# Fitting a minibinder to a Pseudonocardiaceae secreted protein

The site on this secreted protein from Pseudonocardiaceae posed a mixed chemical problem: covering a largely helical, nonpolar surface while accommodating the charged side chains around it. The starting binder had 94 residues. All structures and effects on binding here are computed, and are plausible guesses rather than measurements.

Target sequence, possibly a single domain: MAGYANRVITTHFPELAEDGEDIYVVFRNPKTQTMSKLEADAVALGPDGTPDRAQASAAVNGLMARLIIGGRLYDARVDGIDEAGNPLDQPLLTFPLTPESAAGLPLEVISAITDNVKSAQNPQ

Starting binder: SKEIRKILVDKIKKIIDDYVKNEKLKKFLNFLIDEAVDELDEYDDSDDDDDDSDDLKEEARYLLNQLLFVYNLFNNGTDEFTELYEKILEEIDD

A model of the two together, with the target as the first chain:
Amino acid sequence: MAGYANRVITTHFPELAEDGEDIYVVFRNPKTQTMSKLEADAVALGPDGTPDRAQASAAVNGLMARLIIGGRLYDARVDGIDEAGNPLDQPLLTFPLTPESAAGLPLEVISAITDNVKSAQNPQ
Amino acid sequence: SKEIRKILVDKIKKIIDDYVKNEKLKKFLNFLIDEAVDELDEYDDSDDDDDDSDDLKEEARYLLNQLLFVYNLFNNGTDEFTELYEKILEEIDD
């Protein structure tokens, strides 16, 4: 098989998992990806040509959806409790992600992906 | 200090203005840094006992993390940009 090494990264989150469960993300290594001008042009601007925070979050979520290939991840947006005081069940995210479903990614997963970009000189 | 923060922010903005060619991306990155500075300015003006003050710093860190991610994803990374990001985080923690 020809190609760059480490094109796909798998990161596990044992701190997010119950015993025996494997919570993990599989994503494209940003260093082996070609990002086109068209992807940069996908960054949304507000109705008057200026960004707002909702549009900025959606743009970042779209970039995450492009990088993430798969995994076993729950939708973190479901965070309420039932009448008995138990946390509500969270549904599994389905792949491929969309910009909308990527909004369900927990911050720890987002941080692990962004750490790959900023830690390019120092192995993690 | 707020003076050091301004110097670091001005350097980041100059890098964005000099090296980011796509105008939409440039506006987006400038928005992120401006919003982070707005959060930090509000933090500096807040009472230390204010429960919301820690949220302001955390929001600024989040915005700066998004800035670093998007910049490095579309620009072959410079150590200078990452170092400036890390220095701002150190200033926030002081």

Binder helix 2 initially lay along the target from L45 to V60, while helix 3 met a patch that included target L63, M64, L67 and T114. Each candidate was compared with the reference, meaning the best design up to that point.

## 1. F28L + D51E

Predicted affinity increased with F28L + D51E, and this candidate became the reference. On binder helix 2, F28 had rested against target A56, A59 and V60, whereas the smaller leucine kept only A56. Binder position 51, on helix 3, made no lasting contact in either form. The contacts did not explain the gain, and neither mutation was tested alone.

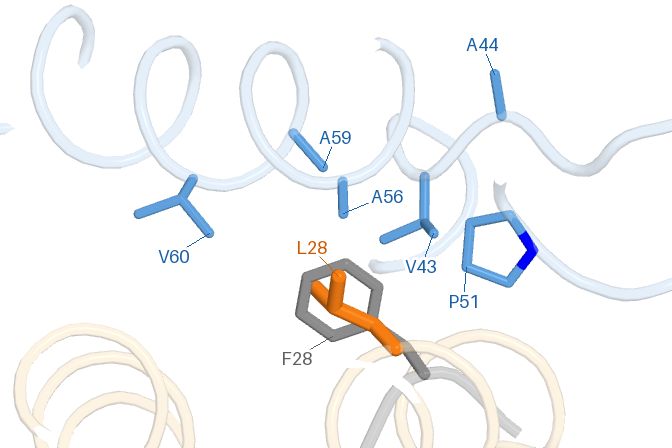
F28L, with the old side chain in gray, the new one in orange, and target residues including A56, A59 and V60 in blue. Each close-up shows one of several predicted models, with close polar atoms joined by dashes; the text goes by what most predictions agree on, which may be fewer bonds.

## 2. K27W + G77T

K27W + G77T was computed to be strongly unfavorable and was dropped. Binder K27, on helix 2, had leaned on target G49, and the binder's loop residue G77 had grazed target Q121 and N122. The candidate could not be placed reliably. A bulky indole may have crowded the target loop, though threonine's part remained unresolved.

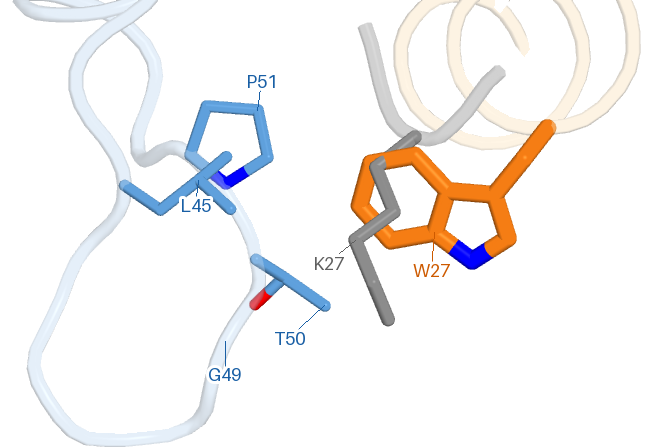
K27W overlaid on the reference pose, beside target L45, G49, T50 and P51.

## 3. K24R

K24R left predicted affinity essentially unchanged, so the reference kept lysine. This helix 2 residue traded contact with target L45 for contact with target V43 and a hydrogen bond to its backbone. The two long, positive side chains apparently offered interactions of similar value.

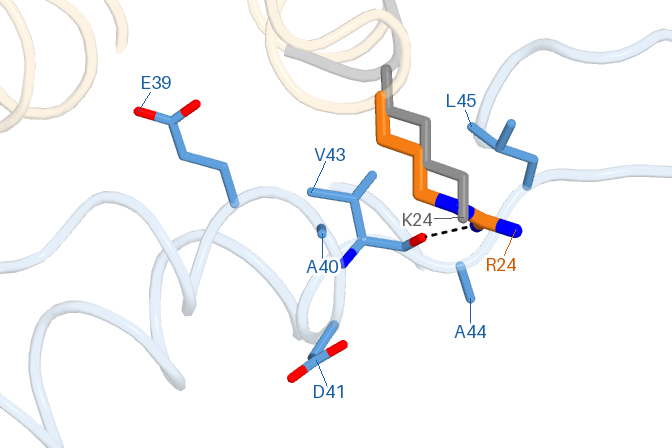
K24R with target V43, A44 and L45.

## 4. K26R + T82D

With K26R + T82D, predicted affinity rose, and both mutations were carried forward. On binder helix 4, aspartate preserved threonine's contact with target K118 and added a hydrogen bond to target N122. A carboxylate suits a neighborhood of lysine and asparagine, making it the likelier contributor. Position 26 on helix 2 had no stable contact before or after, but an indirect effect could not be excluded.

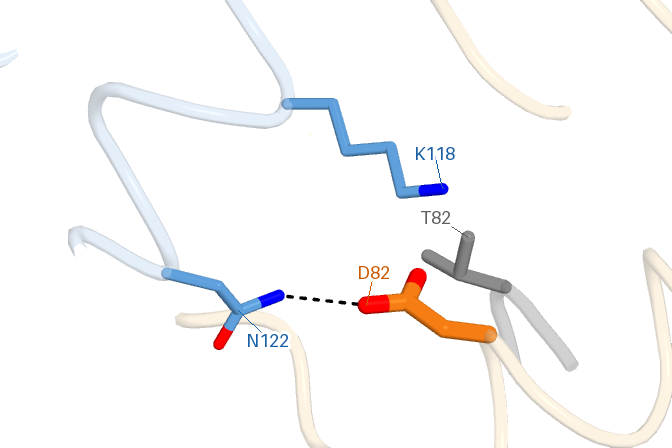
T82D beside target K118 and N122.

## 5. E35K + N65S + D82T

Predicted affinity fell with E35K + N65S + D82T, and the reference stood. On helix 2, the salt bridge from binder E35 to target R53 gave way to neighboring positive charges. Serine at helix 3 position 65 lost asparagine's contact and hydrogen bond with target T114, and restoring binder T82 removed the bond to target N122. Charge repulsion and the missing aspartate were plausible causes, although the mutations were not separated.

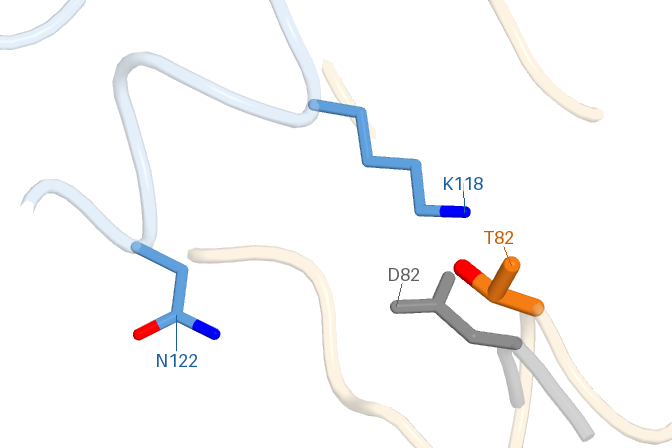
D82T beside target K118 and N122.

## 6. K24W + E35R + L73T

K24W + E35R + L73T sharply decreased predicted affinity and was discarded, with no dependable bound structure. In the reference, binder K24 touched target V43 and L45, E35 paired with target R53, and L73 on helix 3 nestled among target P30, L38, L63, L67 and V117. Arginine could have repelled R53, and a short, polar threonine probably suited the nonpolar patch poorly. The tryptophan's share was unknown.

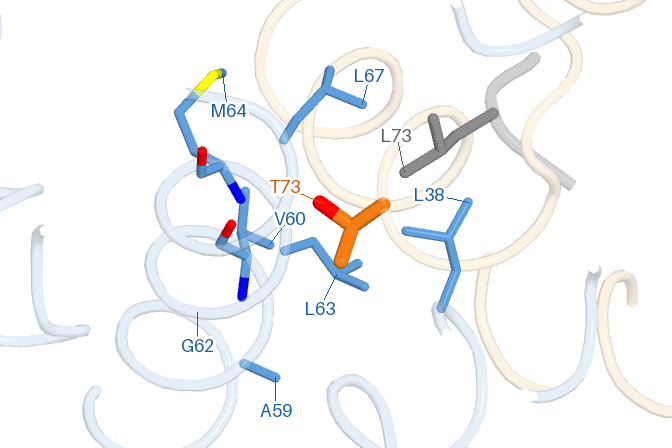
L73T overlaid on the reference pose, near target L38, L63 and L67.

## 7. N22S + K27A

N22S + K27A was computed to be neutral and was not adopted. The binder's loop residue 22 lost a faint contact with target E39. Binder K27 had touched target G49 and hydrogen-bonded to the backbone of target D48, while alanine settled against target L45. Either the new nonpolar contact compensated, or the old interactions were worth little.

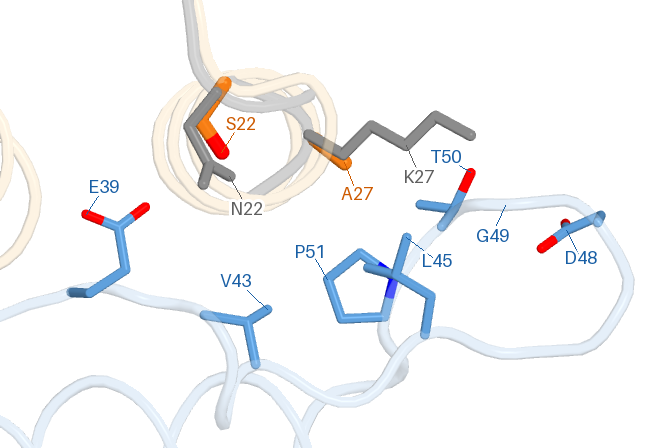
K27A and N22S with target E39, L45, D48 and G49.

## 8. L32K + Q66K

Predicted affinity fell steeply for L32K + Q66K, leaving the reference in place. Binder L32 on helix 2 had brushed target A56 and V60, and Q66 on helix 3 had sat against the same valine. No convincing bound arrangement emerged. Burying lysines against a nonpolar surface would cost them their hydration without supplying a countercharge, a likely problem at either position.

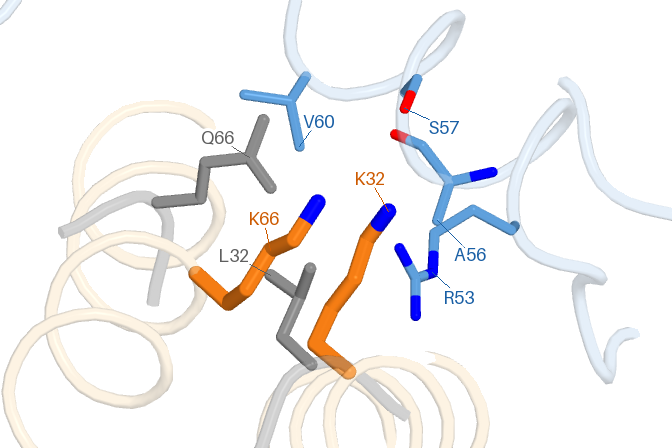
L32K and Q66K overlaid on the reference pose, with target R53, A56, S57 and V60.

## 9. F69V + L73W

F69V + L73W was computed to be highly unfavorable and was set aside. On helix 3, binder F69 had spanned target V60, L63, M64, L67, T114 and V117, but valine reached only T114. Tryptophan at 73 met target R28, P30 and L67, giving up L38, L63 and V117. The binder shifted, losing the hydrogen bond from its N65 to target T114 and the contact from its N72 to target K118. Extra bulk at one position apparently could not replace bulk removed a helical turn away.

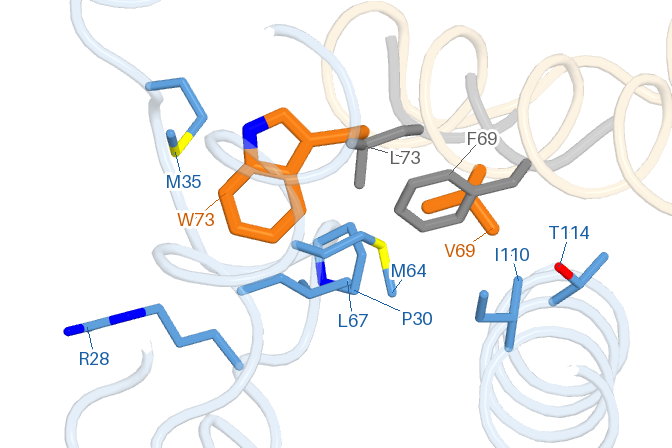
L73W and F69V among target R28, P30, M64, L67 and T114.

## 10. E35S + F69R + V70I

A large decrease in predicted affinity followed E35S + F69R + V70I, and none was kept. The binder's placement became uncertain. Arginine introduced a charge where F69 had filled the nonpolar patch, the most obvious chemical mismatch. However, serine also removed a salt-bridge partner of target R53, and isoleucine enlarged a helix 3 residue already touching target V60 and L63.

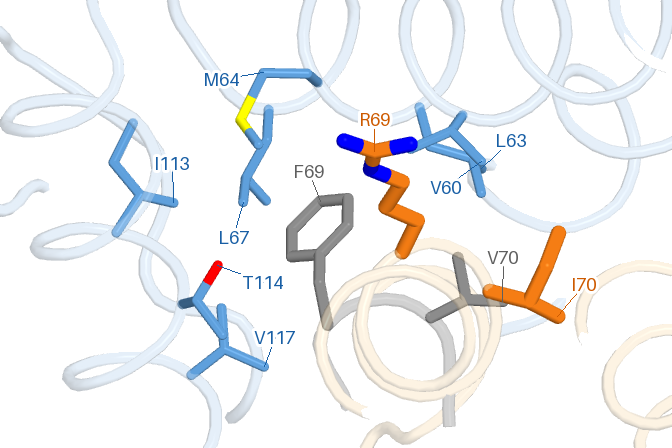
F69R and V70I overlaid on the reference pose, with target V60, L63, M64 and L67.

## 11. E35Q + G77Q

Predicted affinity held about level with E35Q + G77Q, and the reference was retained. Binder Q35 stayed against target R53 without a salt bridge, while Q77 found no lasting partner. Elsewhere, binder T78 gained a hydrogen bond to target N122, and binder N72 lost touch with target V117. A negative charge at 35 therefore seemed dispensable, unless the loop changes masked its loss.

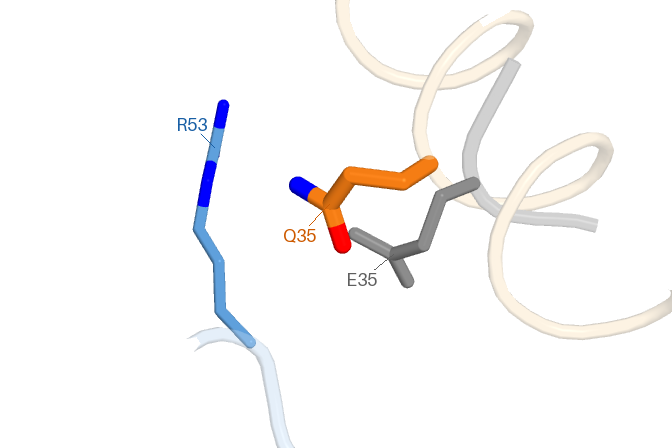
E35Q beside target R53.

## 12. E39V

E39V made little difference to predicted affinity and was not carried forward. Binder E39, on helix 2, had formed a salt bridge with target R53, whereas valine made no consistent contact. Binder L68 also slipped off target K118. Binder E35 and E59, both still acidic, may have been enough to satisfy the arginine.

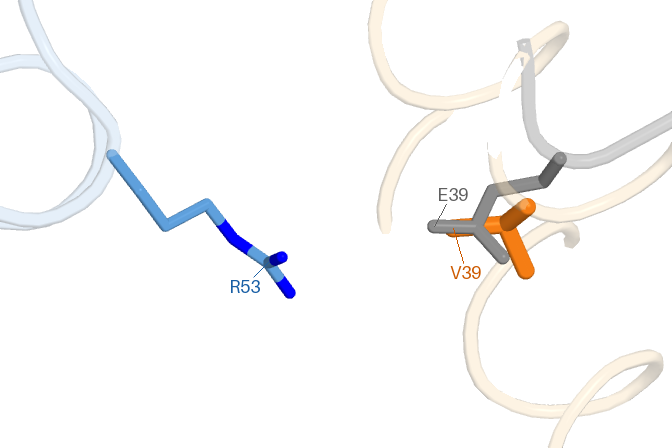
Binder mutation E39V beside target R53.

## 13. L68M + F74W

L68M + F74W, both on helix 3, was computed to be unfavorable and was dropped. Methionine kept leucine's contact with target K118 but lost target T114. Tryptophan touched the same target residues as phenylalanine: M35, L38, E39 and L63. The lost contact, methionine's flexibility or an awkward fit of the larger ring could each have contributed.

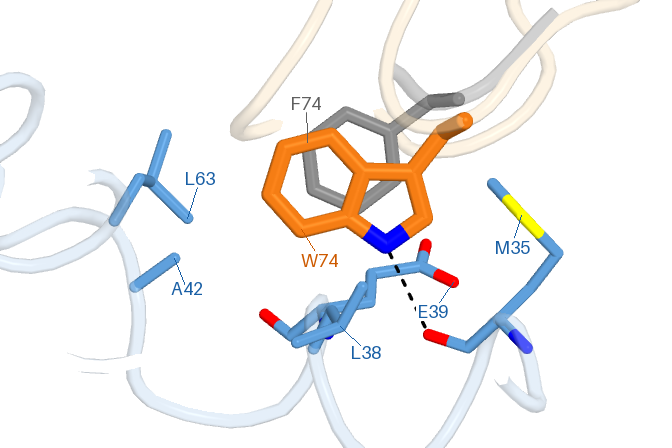
F74W among target M35, L38, E39 and L63.

## 14. Q66G

Q66G alone made predicted affinity fall sharply, so glutamine stayed. Its side chain had lain against target V60, and without it no reliable complex was obtained. Glycine both removes packing surface and tends to destabilize helices, so the loss could have reflected a gap at the interface, a less stable helix 3, or both.

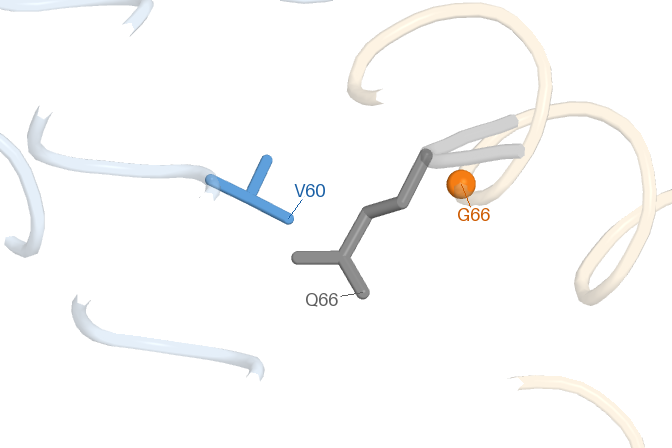
Q66G overlaid on the reference pose, next to target V60.

## 15. F31Y + L68V + F69W

For F31Y + L68V + F69W, predicted affinity decreased greatly, and the candidate was discarded without a well-defined binding mode. Binder F31 on helix 2 had covered target P51, D52, R53 and A56, L68 had met target T114 and K118, and F69 had occupied the central patch. Tyrosine's added hydroxyl, valine's shorter reach and tryptophan's bulk were all possible causes.

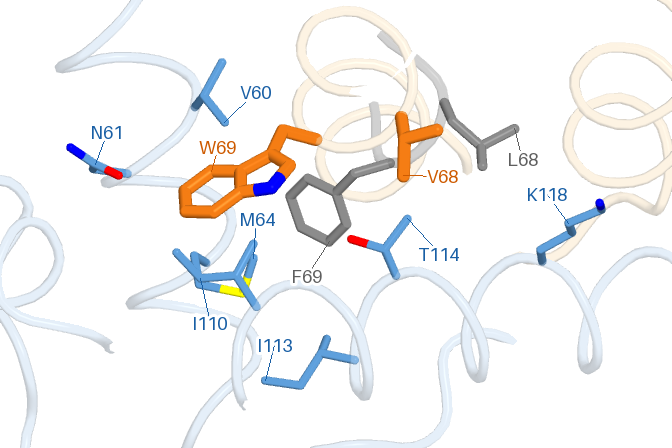
F69W and L68V overlaid on the reference pose, with target V60, M64, T114 and K118.

## 16. L73I + G77S

L73I + G77S was computed to be roughly neutral, and the reference did not change. Isoleucine retained only target L67 from leucine's broad footprint, and serine skimmed target K118 and Q121. Binder F69 moved from target V117 to I113, binder N72 also left V117, and binder D82 exchanged packing against target K118 for a salt bridge. These adjustments may have accommodated a nonpolar residue of the same size at 73.

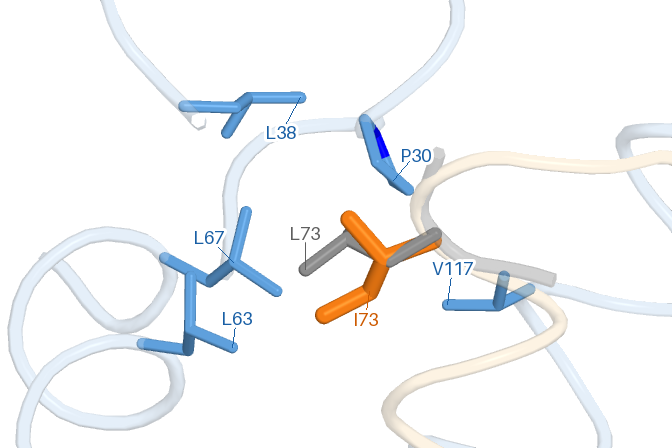
L73I among target P30, L38, L63, L67 and V117.

## 17. N65A

N65A was computed to be favorable and gave the new reference. Asparagine had hydrogen-bonded to target T114, while alanine only lightly touched target L107, I110, S111 and T114. Nearby, binder Y62 gained contact with target I110 and a hydrogen bond to the backbone of target L105, and binder L32 closed onto target V60. Binder L68 lost target K118, and F69 lost target T114 and V117. A small, nonpolar, helix-favoring residue probably let helix 3 seat better, outweighing the lost bond.

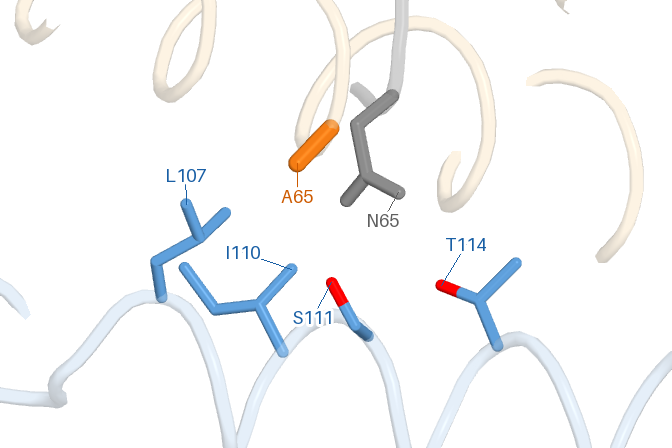
N65A with target L107, I110, S111 and T114.

## 18. L28A + F69G

With L28A + F69G, predicted affinity fell far below that of the reference, which was kept. Binder L28 had by then been touching target V43, A56, A59 and V60, and F69 lay against target L63, M64, L67 and I113. The candidate had no trustworthy placement. Stripping nonpolar bulk from both helices likely left too little to bury, and glycine may also have loosened helix 3.

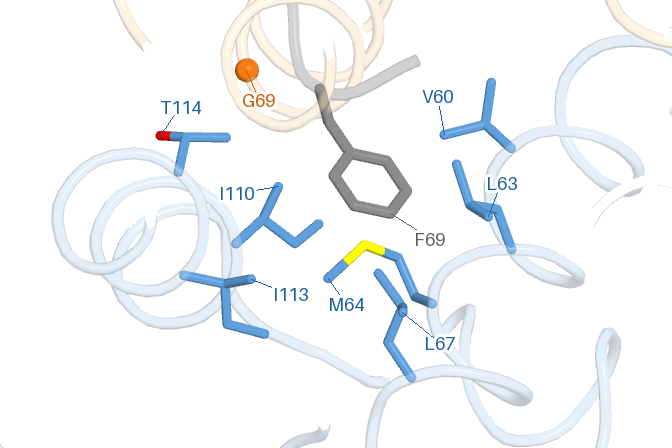
F69G among target L63, M64, L67 and I113.

## 19. G77P + T78N + I88L

G77P + T78N + I88L increased predicted affinity, and all were adopted. Binder G77 had only grazed target Q121, whereas proline rested against target K118 and may have stiffened the loop. Neither loop position 78 nor helix 4 position 88 held a stable target contact before or after. Proline offered the most visible explanation, but its effect was not isolated.

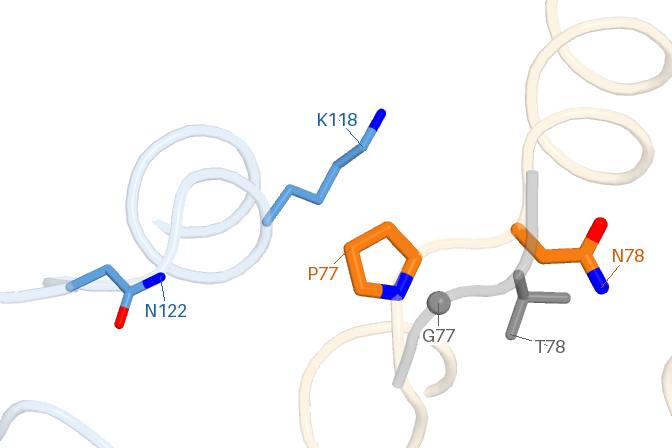
G77P and T78N near target K118 and N122.

## The final design and what the predictions favored

Candidate 19 was the best overall, with predicted affinity far above the start and a confidently modelled interface. It carried K26R + F28L + D51E + N65A + G77P + T78N + T82D + I88L.

Final binder: SKEIRKILVDKIKKIIDDYVKNEKLRKLLNFLIDEAVDELDEYDDSDDDDEDSDDLKEEARYLLAQLLFVYNLFNNPNDEFDELYEKLLEEIDD

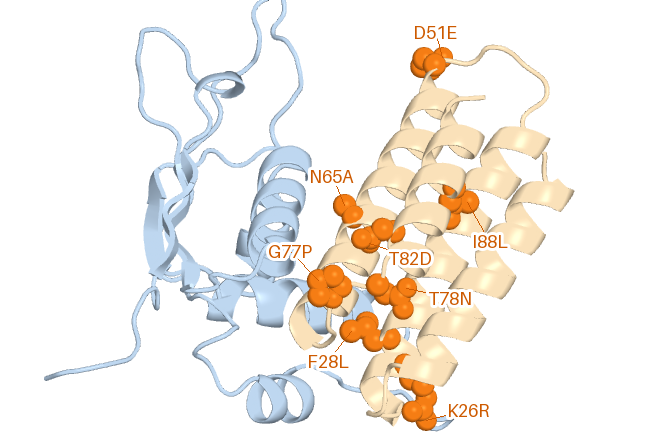
The whole final complex, with the target pale blue, the binder pale orange, and side chains that differ from the start as orange spheres.

The predictions favored a closely fitted nonpolar center. Binder F69, L73 and F74 surrounded target L63, while binder L28, L32, Q66 and V70 met target V60, and binder F31 covered the stretch around target P51. Every candidate that replaced F69 fared far worse, though each carried other mutations. Position 73 accepted leucine or isoleucine. The clearest single-mutation evidence favored glutamine over glycine at 66 and alanine over asparagine at 65.

The edges were more forgiving. Binder E35, E39 and E59 paired with target R53, yet either of the first two could apparently lose its charge at little predicted cost. Near target K118, the favored designs placed proline at binder position 77 and aspartate at 82.

Overall, the predictions favored preserving the size of the central nonpolar side chains and offering acids to the flanking basic residues. They argued against positive charge facing target R53, charge within the nonpolar patch, glycine on the binding face of helix 3, and tryptophan in place of its phenylalanines or leucine.